Minibinder variants against the VLIG-type G domain

The target was the VLIG-type G domain of human interferon-induced very large GTPase 1.

Target sequence: DKRLFVLSILGLQSSGKSTVLNALFGLQFTVSAGKCTQGAYMQLLKVEETFTEELGFDFVLAVDTEGLRAPEHSNKSKDRDNELVTFVIGLANLTLINIFGENPSEMQDILQIVVQAFLRMKQVKIFPSCLFVHQNVGEATATDQTMDGRRRLEQKLDEMAAIAAEQEQCLDVTCFSDVIRFDVNTHVYYFAHLWDGNPPMAPPNPRYSHNVQQLKSRILMTATQESRGNIMKISDVKSRVQ

Starting binder sequence: SKKEMAKEYMEDFEKGINSEEKRKEVEKEFKEKYGDDHKFDSAEEFQNYVKFAILIYKLYLKSQ

Here is the predicted structure of the unmutated complex.
């Protein structure tokens, strides 16, 4: 029975998450299967056999959500998004939170749902990993700009954690680092613009390519660390999503 | 058309994946378009970028 690392990506439609997934895995992994179930598109990525012993897993299951709501929809859309996000976070070993732009206020409701889902996982003693990916950040070269963005994100996440803690009546949670293992300096990745102006007028931005390689290295490191303790088998995951 | 331009860029990258001349041309274009003095540290790094670029052009063509 083969070992599986489950990676999910959450974000609004048109936030560039599909491009990130394709860039991360489209070149160096063999896609074994893909299907859509319960509002999530899932794709098996086979690890090259020469690396399976070093990495400690045989496959990556990439989970991409579709149709996270437009903000103006009904309460049924809210409940569906909450259920989908909770399901995906509960399934995944590592969740990528894909945010478009430096200060994406339009994603505020989704981030609140994500924080609440992680808090629920903590309550049942499940500790999935999380990384944030900020797409399309300004001139992507200014370290001082990313430092300000990190502070703003950390403050927002702490506020959301406090709100979630009150709603879930968790007295031991006052900031986001109480909910999951998180360090704003090591768990947030900033991605440059993929294109200059109107595609395809120039080659893709080399900084975007570099950003992808940095994130890929971190994902594989996280997967290797998780494989030492609590790696799931394909049969176990198949049972959960069917 | 944009589809024809994307195909031309993709073909040019495919032809130049092992070319030092193409590598230097791309480095110059990075500076012109992105203000980026990026230099590839190795032929392998350039080849990886070319593969990435081809993938991105394929995704672009699929979306058109």
């Amino acid at each position: 029975d083969k070992r599986l690392f489950v990676l999910s990506i959450l974000g609004l439609q048109s936030s560039g998450k599909s491009t990130v997934l394709n860039a991360l895995f489209g070149l160096q992994f063999t896609v074994s299967a893909g299907k859509c179930t319960q509002g999530a598109y899932m794709q098996l990525l086979k690890v090259e056999e020469t690396f399976t012993e070093e990495l400690g897993f045989d496959f990556v299951l990439a989970v991409d959500t579709e149709g996270l709501r437009a903000p103006e929809h009904s309460n049924k859309s809210k409940d569906r998004d909450n259920e989908l996000v909770t399901f995906v976070i509960g399934l995944a070993n590592l969740t990528l939170i894909n945010i478009f732009g430096e200060n994406p206020s339009e994603m505020q409701d989704i981030l609140q749902i994500v924080v609440q889902a992680f808090l629920r996982m903590k309550q049942v003693k499940i500790f999935p990993s999380c990384l944030f990916v900020h797409q399309n950040v300004g001139e992507a070269t200014a370290t001082d700009q990313t430092m300000d963005g990190r502070r703003r994100l950390e403050q927002k996440l702490d506020e959301m954690a406090a709100i979630a803690a009150e709603q879930e009546q968790c007295l031991d949670v006052t900031c986001f680092s109480d909910v999951i293992r998180f360090d704003v300096n090591t768990h947030v990745y900033y991605f440059a613009h993929l294109w200059d102006g109107n595609p395809p007028m120039a080659p893709p931005n080399p900084r975007y390519s570099h950003n992808v390689q940095q994130l890929k290295s971190r994902i594989l490191m996280t997967a290797t660390q998780e494989s030492r303790g609590n790696i799931m088998k394909i049969s176990d995951v198949k049972s959960r999503v069917q | 058309s944009k589809k024809e331009m994307a195909k031309e860029y993709m073909e040019d990258f495919e032809k130049g994946i092992n070319s030092e001349e193409k590598r230097k041309e791309v480095e110059k274009e990075f500076k012109e378009k992105y203000g980026d003095d990026h230099k590839f540290d190795s032929a392998e790094e350039f080849q990886n970028y070319v593969k990435f670029a081809i993938l991105i052009y394929k995704l672009y063509l699929k979306s058109q």

All structures and outcomes described here were computed, and none was measured in a laboratory.

Round 1 combined K2W and Y57K, and predicted binding was essentially unchanged. Binder Lys2 had rested on target Pro200, whereas the tryptophan met target Ala33. Lysine at binder position 57 still touched target Trp195 and Pro200, but lacked the tyrosine's contact with Pro204 and its hydrogen bond to the Ala202 backbone. Gains and losses may have offset each other. The starting design remained the parent.

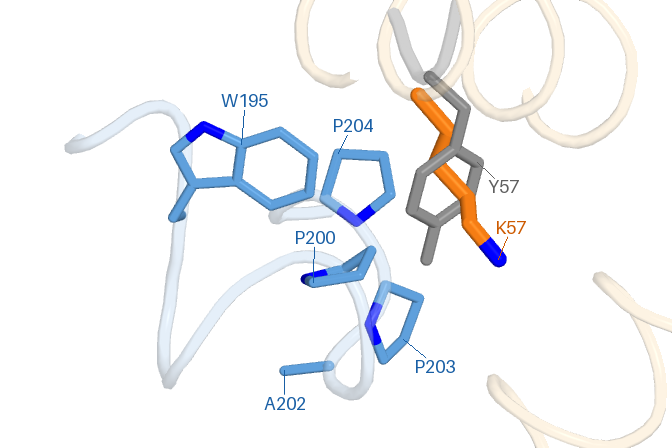
Y57K beside target Trp195, Pro200, Ala202 and Pro204, with the old side chain in gray, the new one in orange and target residues in blue. Each close-up shows one of several predicted models, with close polar atoms joined by dashes; the text counts only contacts that most of the models share.

Round 2, H38S with K51I, was neither favored nor disfavored by the calculation. Serine in the binder's loop touched target Pro206, as histidine had, while isoleucine in helix 3 settled against target Leu27, which lysine had only grazed. The added hydrophobic contact brought no net benefit in this pairing, and neither mutation was kept.

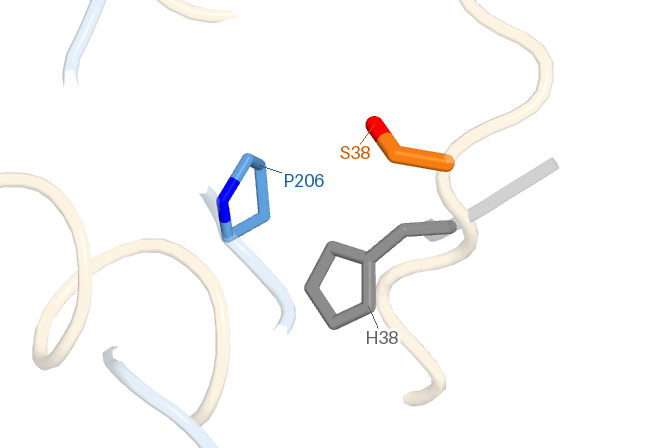
H38S beside target Pro206.

In round 3, D36L made little predicted difference. The binder's loop aspartate had formed a salt bridge with target Arg207, and leucine instead lay against that arginine and Pro206. Nonpolar packing plausibly made up for the lost charge pair. The parent stayed as it was.

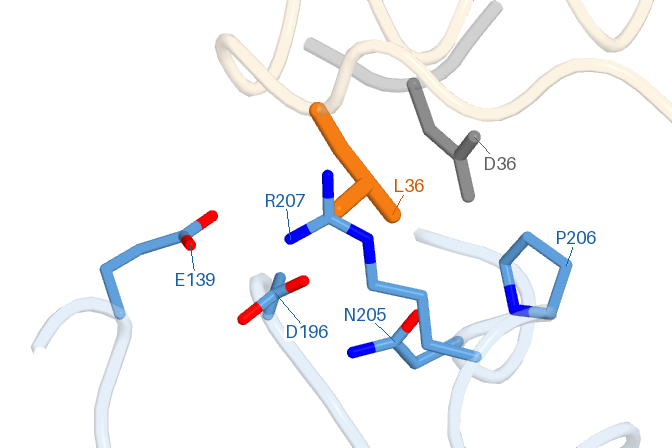
D36L with target Glu139, Pro206 and Arg207.

Round 4 introduced Y34H, which was predicted to strengthen binding. The tyrosine, in binder helix 2, had spread over target Trp195, Asp196 and Pro204 through Pro206, hydrogen bonding to the backbone of Asp196, Pro203 and Asn205. Histidine confined itself to target Asp196, touching it and bonding to its side chain. A compact donor matched to a carboxylate may have been worth more than the tyrosine's broader footprint. This variant became the parent.

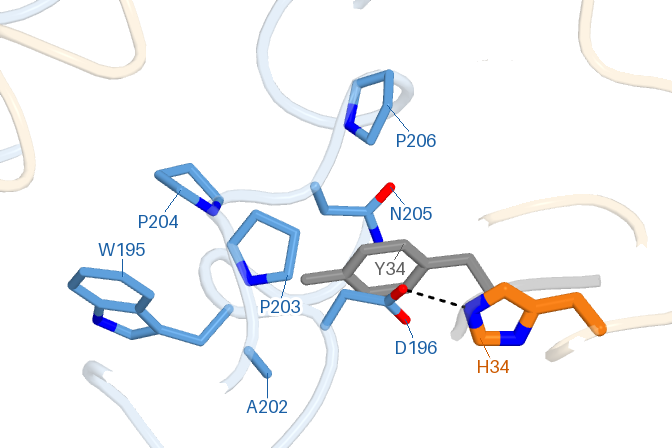
Y34H among target Trp195, Asp196 and Pro203 through Pro206.

With K2L and I56E in round 5, the design was predicted to bind more weakly. Leucine preserved the lysine's contact with target Pro200. Glutamate, in binder helix 3, inherited the isoleucine's target neighbors, Leu194, Trp195 and Pro204. Placing a carboxylate against such a nonpolar patch costs hydration without supplying a countercharge, so I56E was the likelier cause, although it was not tested alone. Both mutations were dropped.

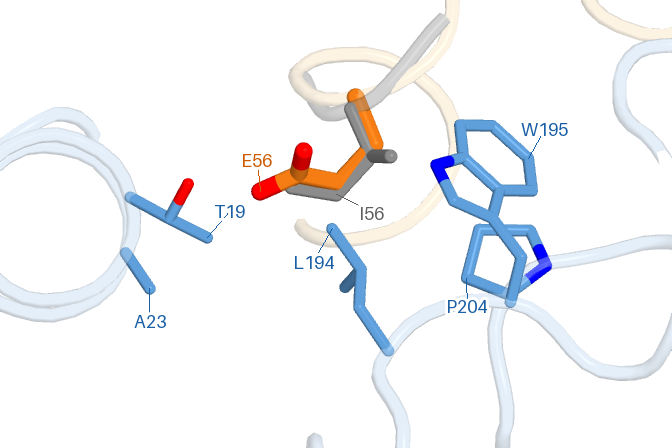
I56E against target Leu194, Trp195 and Pro204.

Round 6 tested I56Y, and the calculation disfavored it. Tyrosine still met target Leu194 and Trp195, but left Pro204 and reached to Thr19 and Ala23, hydrogen bonding to their backbones. Binder Phe52 meanwhile lost its contact with target Ala23. The site apparently suited a compact hydrophobic side chain better than a long, polar-tipped ring, even one making new bonds. The binder kept Ile56.

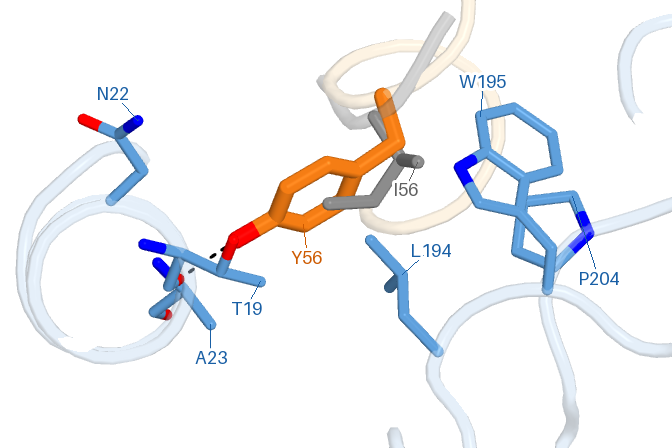
I56Y with target Thr19, Ala23, Leu194, Trp195 and Pro204.

Round 7 paired H34W with Y57W and left predicted binding about level. Binder Trp34 gave up the histidine's bond to target Asp196, but covered Leu194 through Asp196, Pro204 and Asn205, and bonded to the Pro203 backbone. Binder Trp57 held on to target Trp195 and Pro204 and exchanged Pro200, including a backbone hydrogen bond, for Pro203. Wider aromatic packing may have compensated for the missing bonds. The parent was retained.

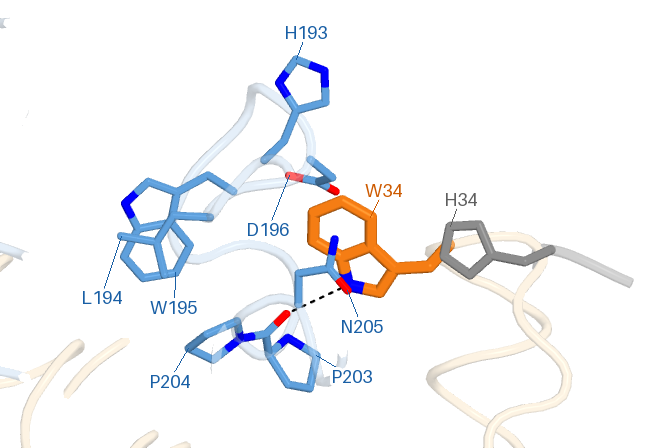
H34W, with the old binder laid onto the new pose, near target Leu194 through Asp196 and Pro203 through Asn205.

In round 8, M5I and A6F together were predicted to weaken binding severely. In binder helix 1, isoleucine touched target Pro200 and Met201 just as methionine had, while phenylalanine found no consistent partner where alanine had brushed Pro200. Elsewhere, binder Tyr9 shifted along the target loop and binder His34 lost its bond to target Asp196. The local contacts did not explain so large an effect, though the bulkier pair may have disturbed the seating of the helix. Neither was carried forward.

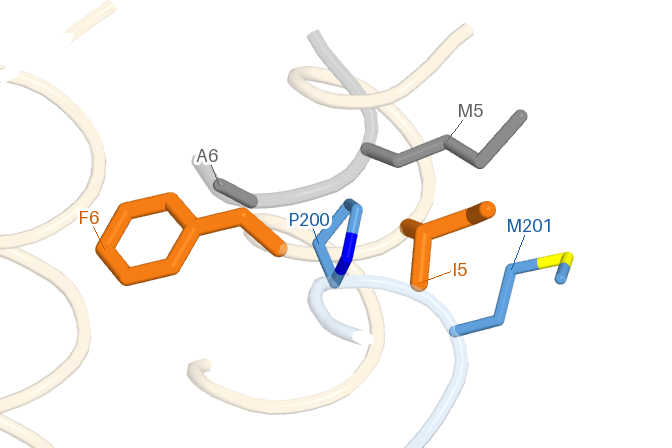
M5I and A6F beside target Pro200 and Met201.

Round 9 brought K2I and L55Y, with no appreciable change in predicted binding. Isoleucine took the lysine's place on target Pro200. Binder Leu55, in helix 3, had only skimmed target Asn22 and Ala23, whereas tyrosine hydrogen bonded to Asn22 and leaned on Leu27. However, binder Lys51 lost target Leu27 and binder Leu59 lost target Asn22, so the ring may simply have taken over its neighbors' work. The parent stood.

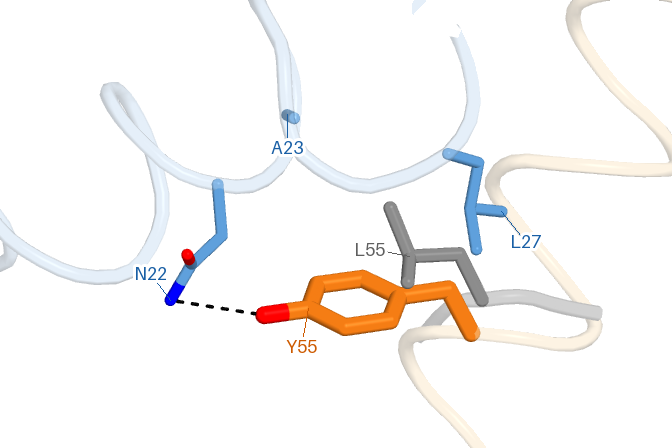
L55Y with target Asn22, Ala23 and Leu27.

The calculation disfavored round 10, which made Y49N and F52Q in helix 3. Binder Tyr49 had lain over target Pro204 and Pro206 and bonded to the Pro204 backbone; asparagine touched and bonded to Pro206 alone. Binder Phe52 had spanned target Ala23, Leu194, Pro204, Tyr208 and Ser209; glutamine bonded to the Ala23 backbone and contacted Leu27 and Ser209. Stripping two rings from this largely nonpolar surface probably cost more than the amides returned, and the pair was discarded.

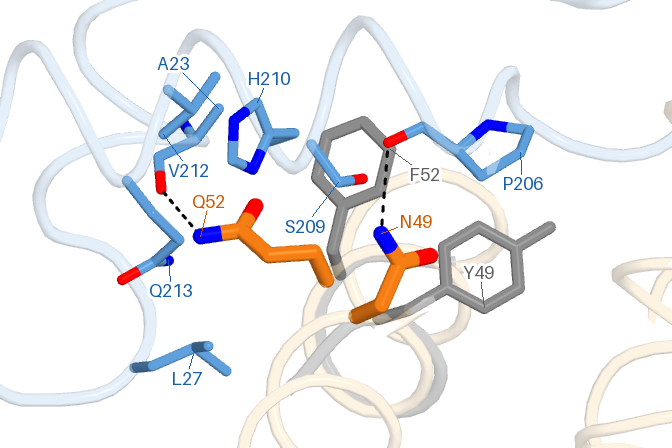
F52Q and Y49N with target Ala23, Leu27, Pro206 and Ser209.

Round 11 combined F30Y and H38Y, giving a design predicted to bind more tightly. In helix 2, binder Tyr30 kept the phenylalanine's contact with target Pro206, let go of Asp196 and Pro203, and hydrogen bonded to Glu139 and Arg207. In the loop, binder Tyr38 reached target Arg207 as well as Pro206, the histidine's partner. Either the hydroxyl between two charged groups or the larger loop ring could have helped. Both mutations passed into the new parent.

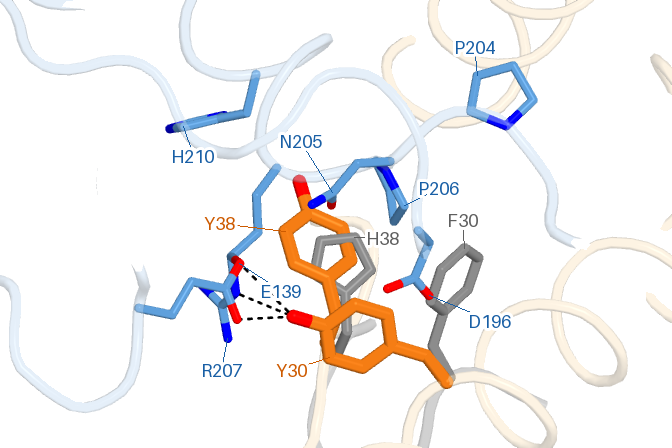
F30Y and H38Y near target Glu139, Asp196, Pro206 and Arg207.

Y30H and A53S, in round 12, came out about even in the calculation. Binder His30 stayed on target Pro206 and traded the tyrosine's bonds to Glu139 and Arg207 for one to Asp196, perhaps a comparable polar anchor. Serine in binder helix 3 sat against target Pro204 much as alanine had. The parent was unchanged.

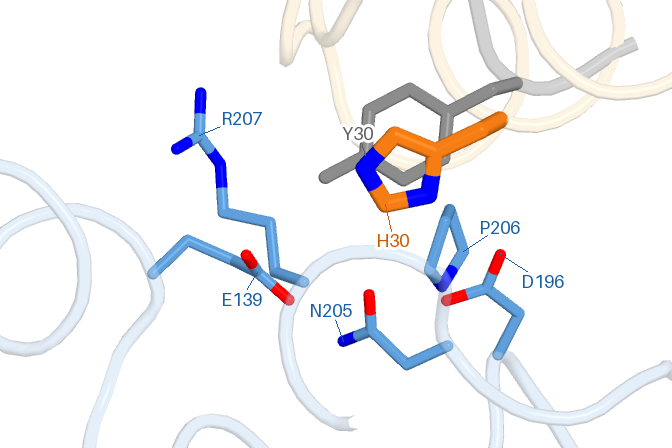
Y30H with target Glu139, Asp196, Pro206 and Arg207.

Round 13 tried F52M alone, and predicted binding held steady. Methionine kept the phenylalanine's contacts with target Ala23, Tyr208 and Ser209, losing Leu194 and Pro204 but gaining Val212. This suggested that a flexible hydrophobic chain could serve here about as well as a ring. Phe52 stayed in the parent.

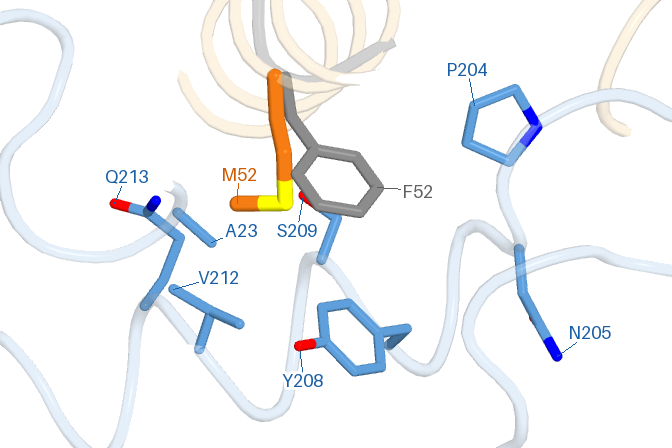
F52M among target Ala23, Pro204, Tyr208, Ser209 and Val212.

In round 14, F40L with F52Q was predicted to weaken binding slightly. Binder Phe40, in the loop, had rested on target Pro206, which leucine scarcely reached. Binder Gln52 again bonded to the backbone of target Ala23 while giving up Leu194, Pro204 and Tyr208. Both mutations reduced nonpolar packing, so either could have accounted for the small decline, and neither was kept.

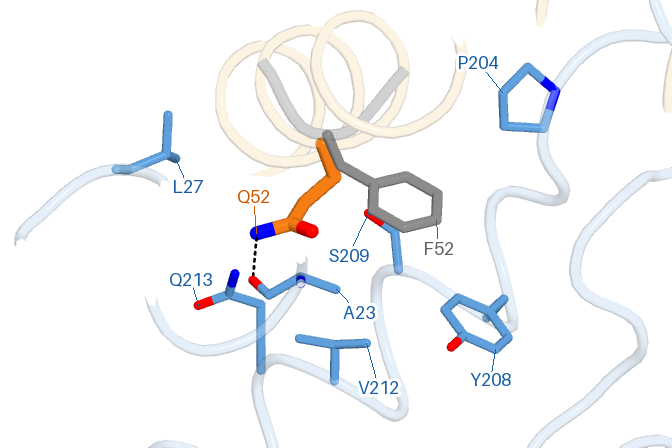
F52Q with target Ala23, Pro204, Tyr208 and Ser209.

Round 15 joined Y30H to L59Q and was slightly favored by the calculation. Binder His30 again bonded to target Asp196 in place of Glu139 and Arg207. In helix 3, binder Leu59 had merely touched target Asn22, whereas glutamine hydrogen bonded to both Thr19 and Asn22. Since Y30H had been neutral alongside A53S, the amide's fit to these polar residues was the likelier source of the gain, though no variant isolated it. Both mutations were kept.

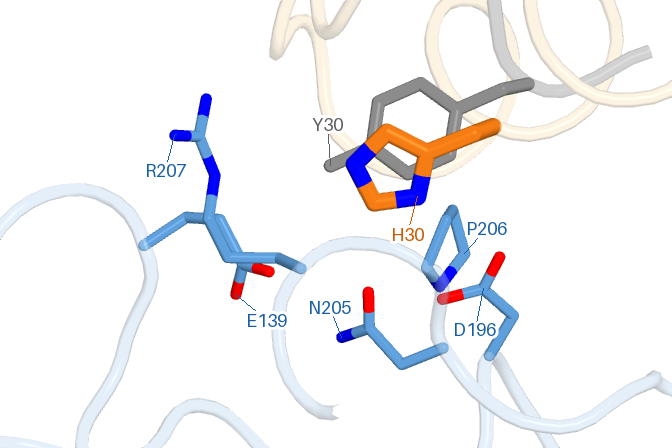
Y30H beside target Glu139, Asp196, Asn205, Pro206 and Arg207.

The round 15 design was the best overall. It differed from the start by F30H (by way of tyrosine), Y34H, H38Y and L59Q, and was predicted to bind far more tightly, with a confidently modelled interface.

Final binder sequence: SKKEMAKEYMEDFEKGINSEEKRKEVEKEHKEKHGDDYKFDSAEEFQNYVKFAILIYKQYLKSQ

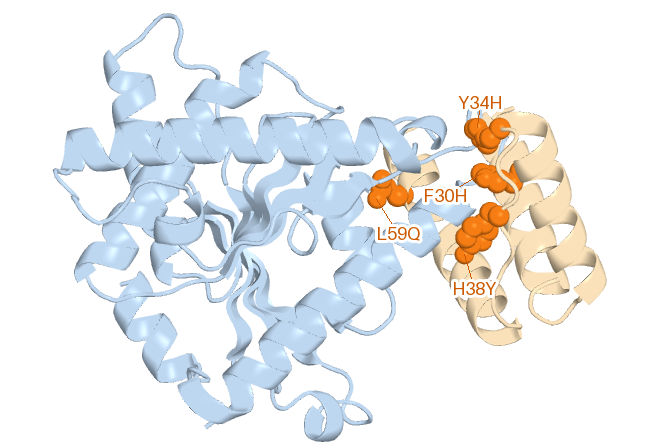
The final complex, with the target in pale blue, the binder in pale orange and side chains that differ from the start as orange spheres.

Taken together, the predictions favored a hydrophobic face on binder helix 3, set against target Leu194, Trp195 and the proline-rich loop that follows them. On the binder, that meant compact, nonpolar Ile56, phenylalanine or methionine at position 52, and tyrosines at 49 and 57 combining packing with backbone hydrogen bonds, although 57 tolerated replacement in paired mutations. Around this core, the preferred design placed polar groups opposite polar partners: histidines at binder positions 30 and 34 facing target Asp196, and binder Gln59 facing target Thr19 and Asn22. Tyrosine appeared to serve comparably at 30, and binder Tyr38 covered target Pro206 and Arg207.

The calculations argued against glutamate or tyrosine at binder position 56, against glutamine at 52 combined with the loss of a ring at 40 or 49, and most strongly against the M5I and A6F pair in helix 1. New hydrogen bonds did not rescue predicted binding when they came at the expense of the hydrophobic core.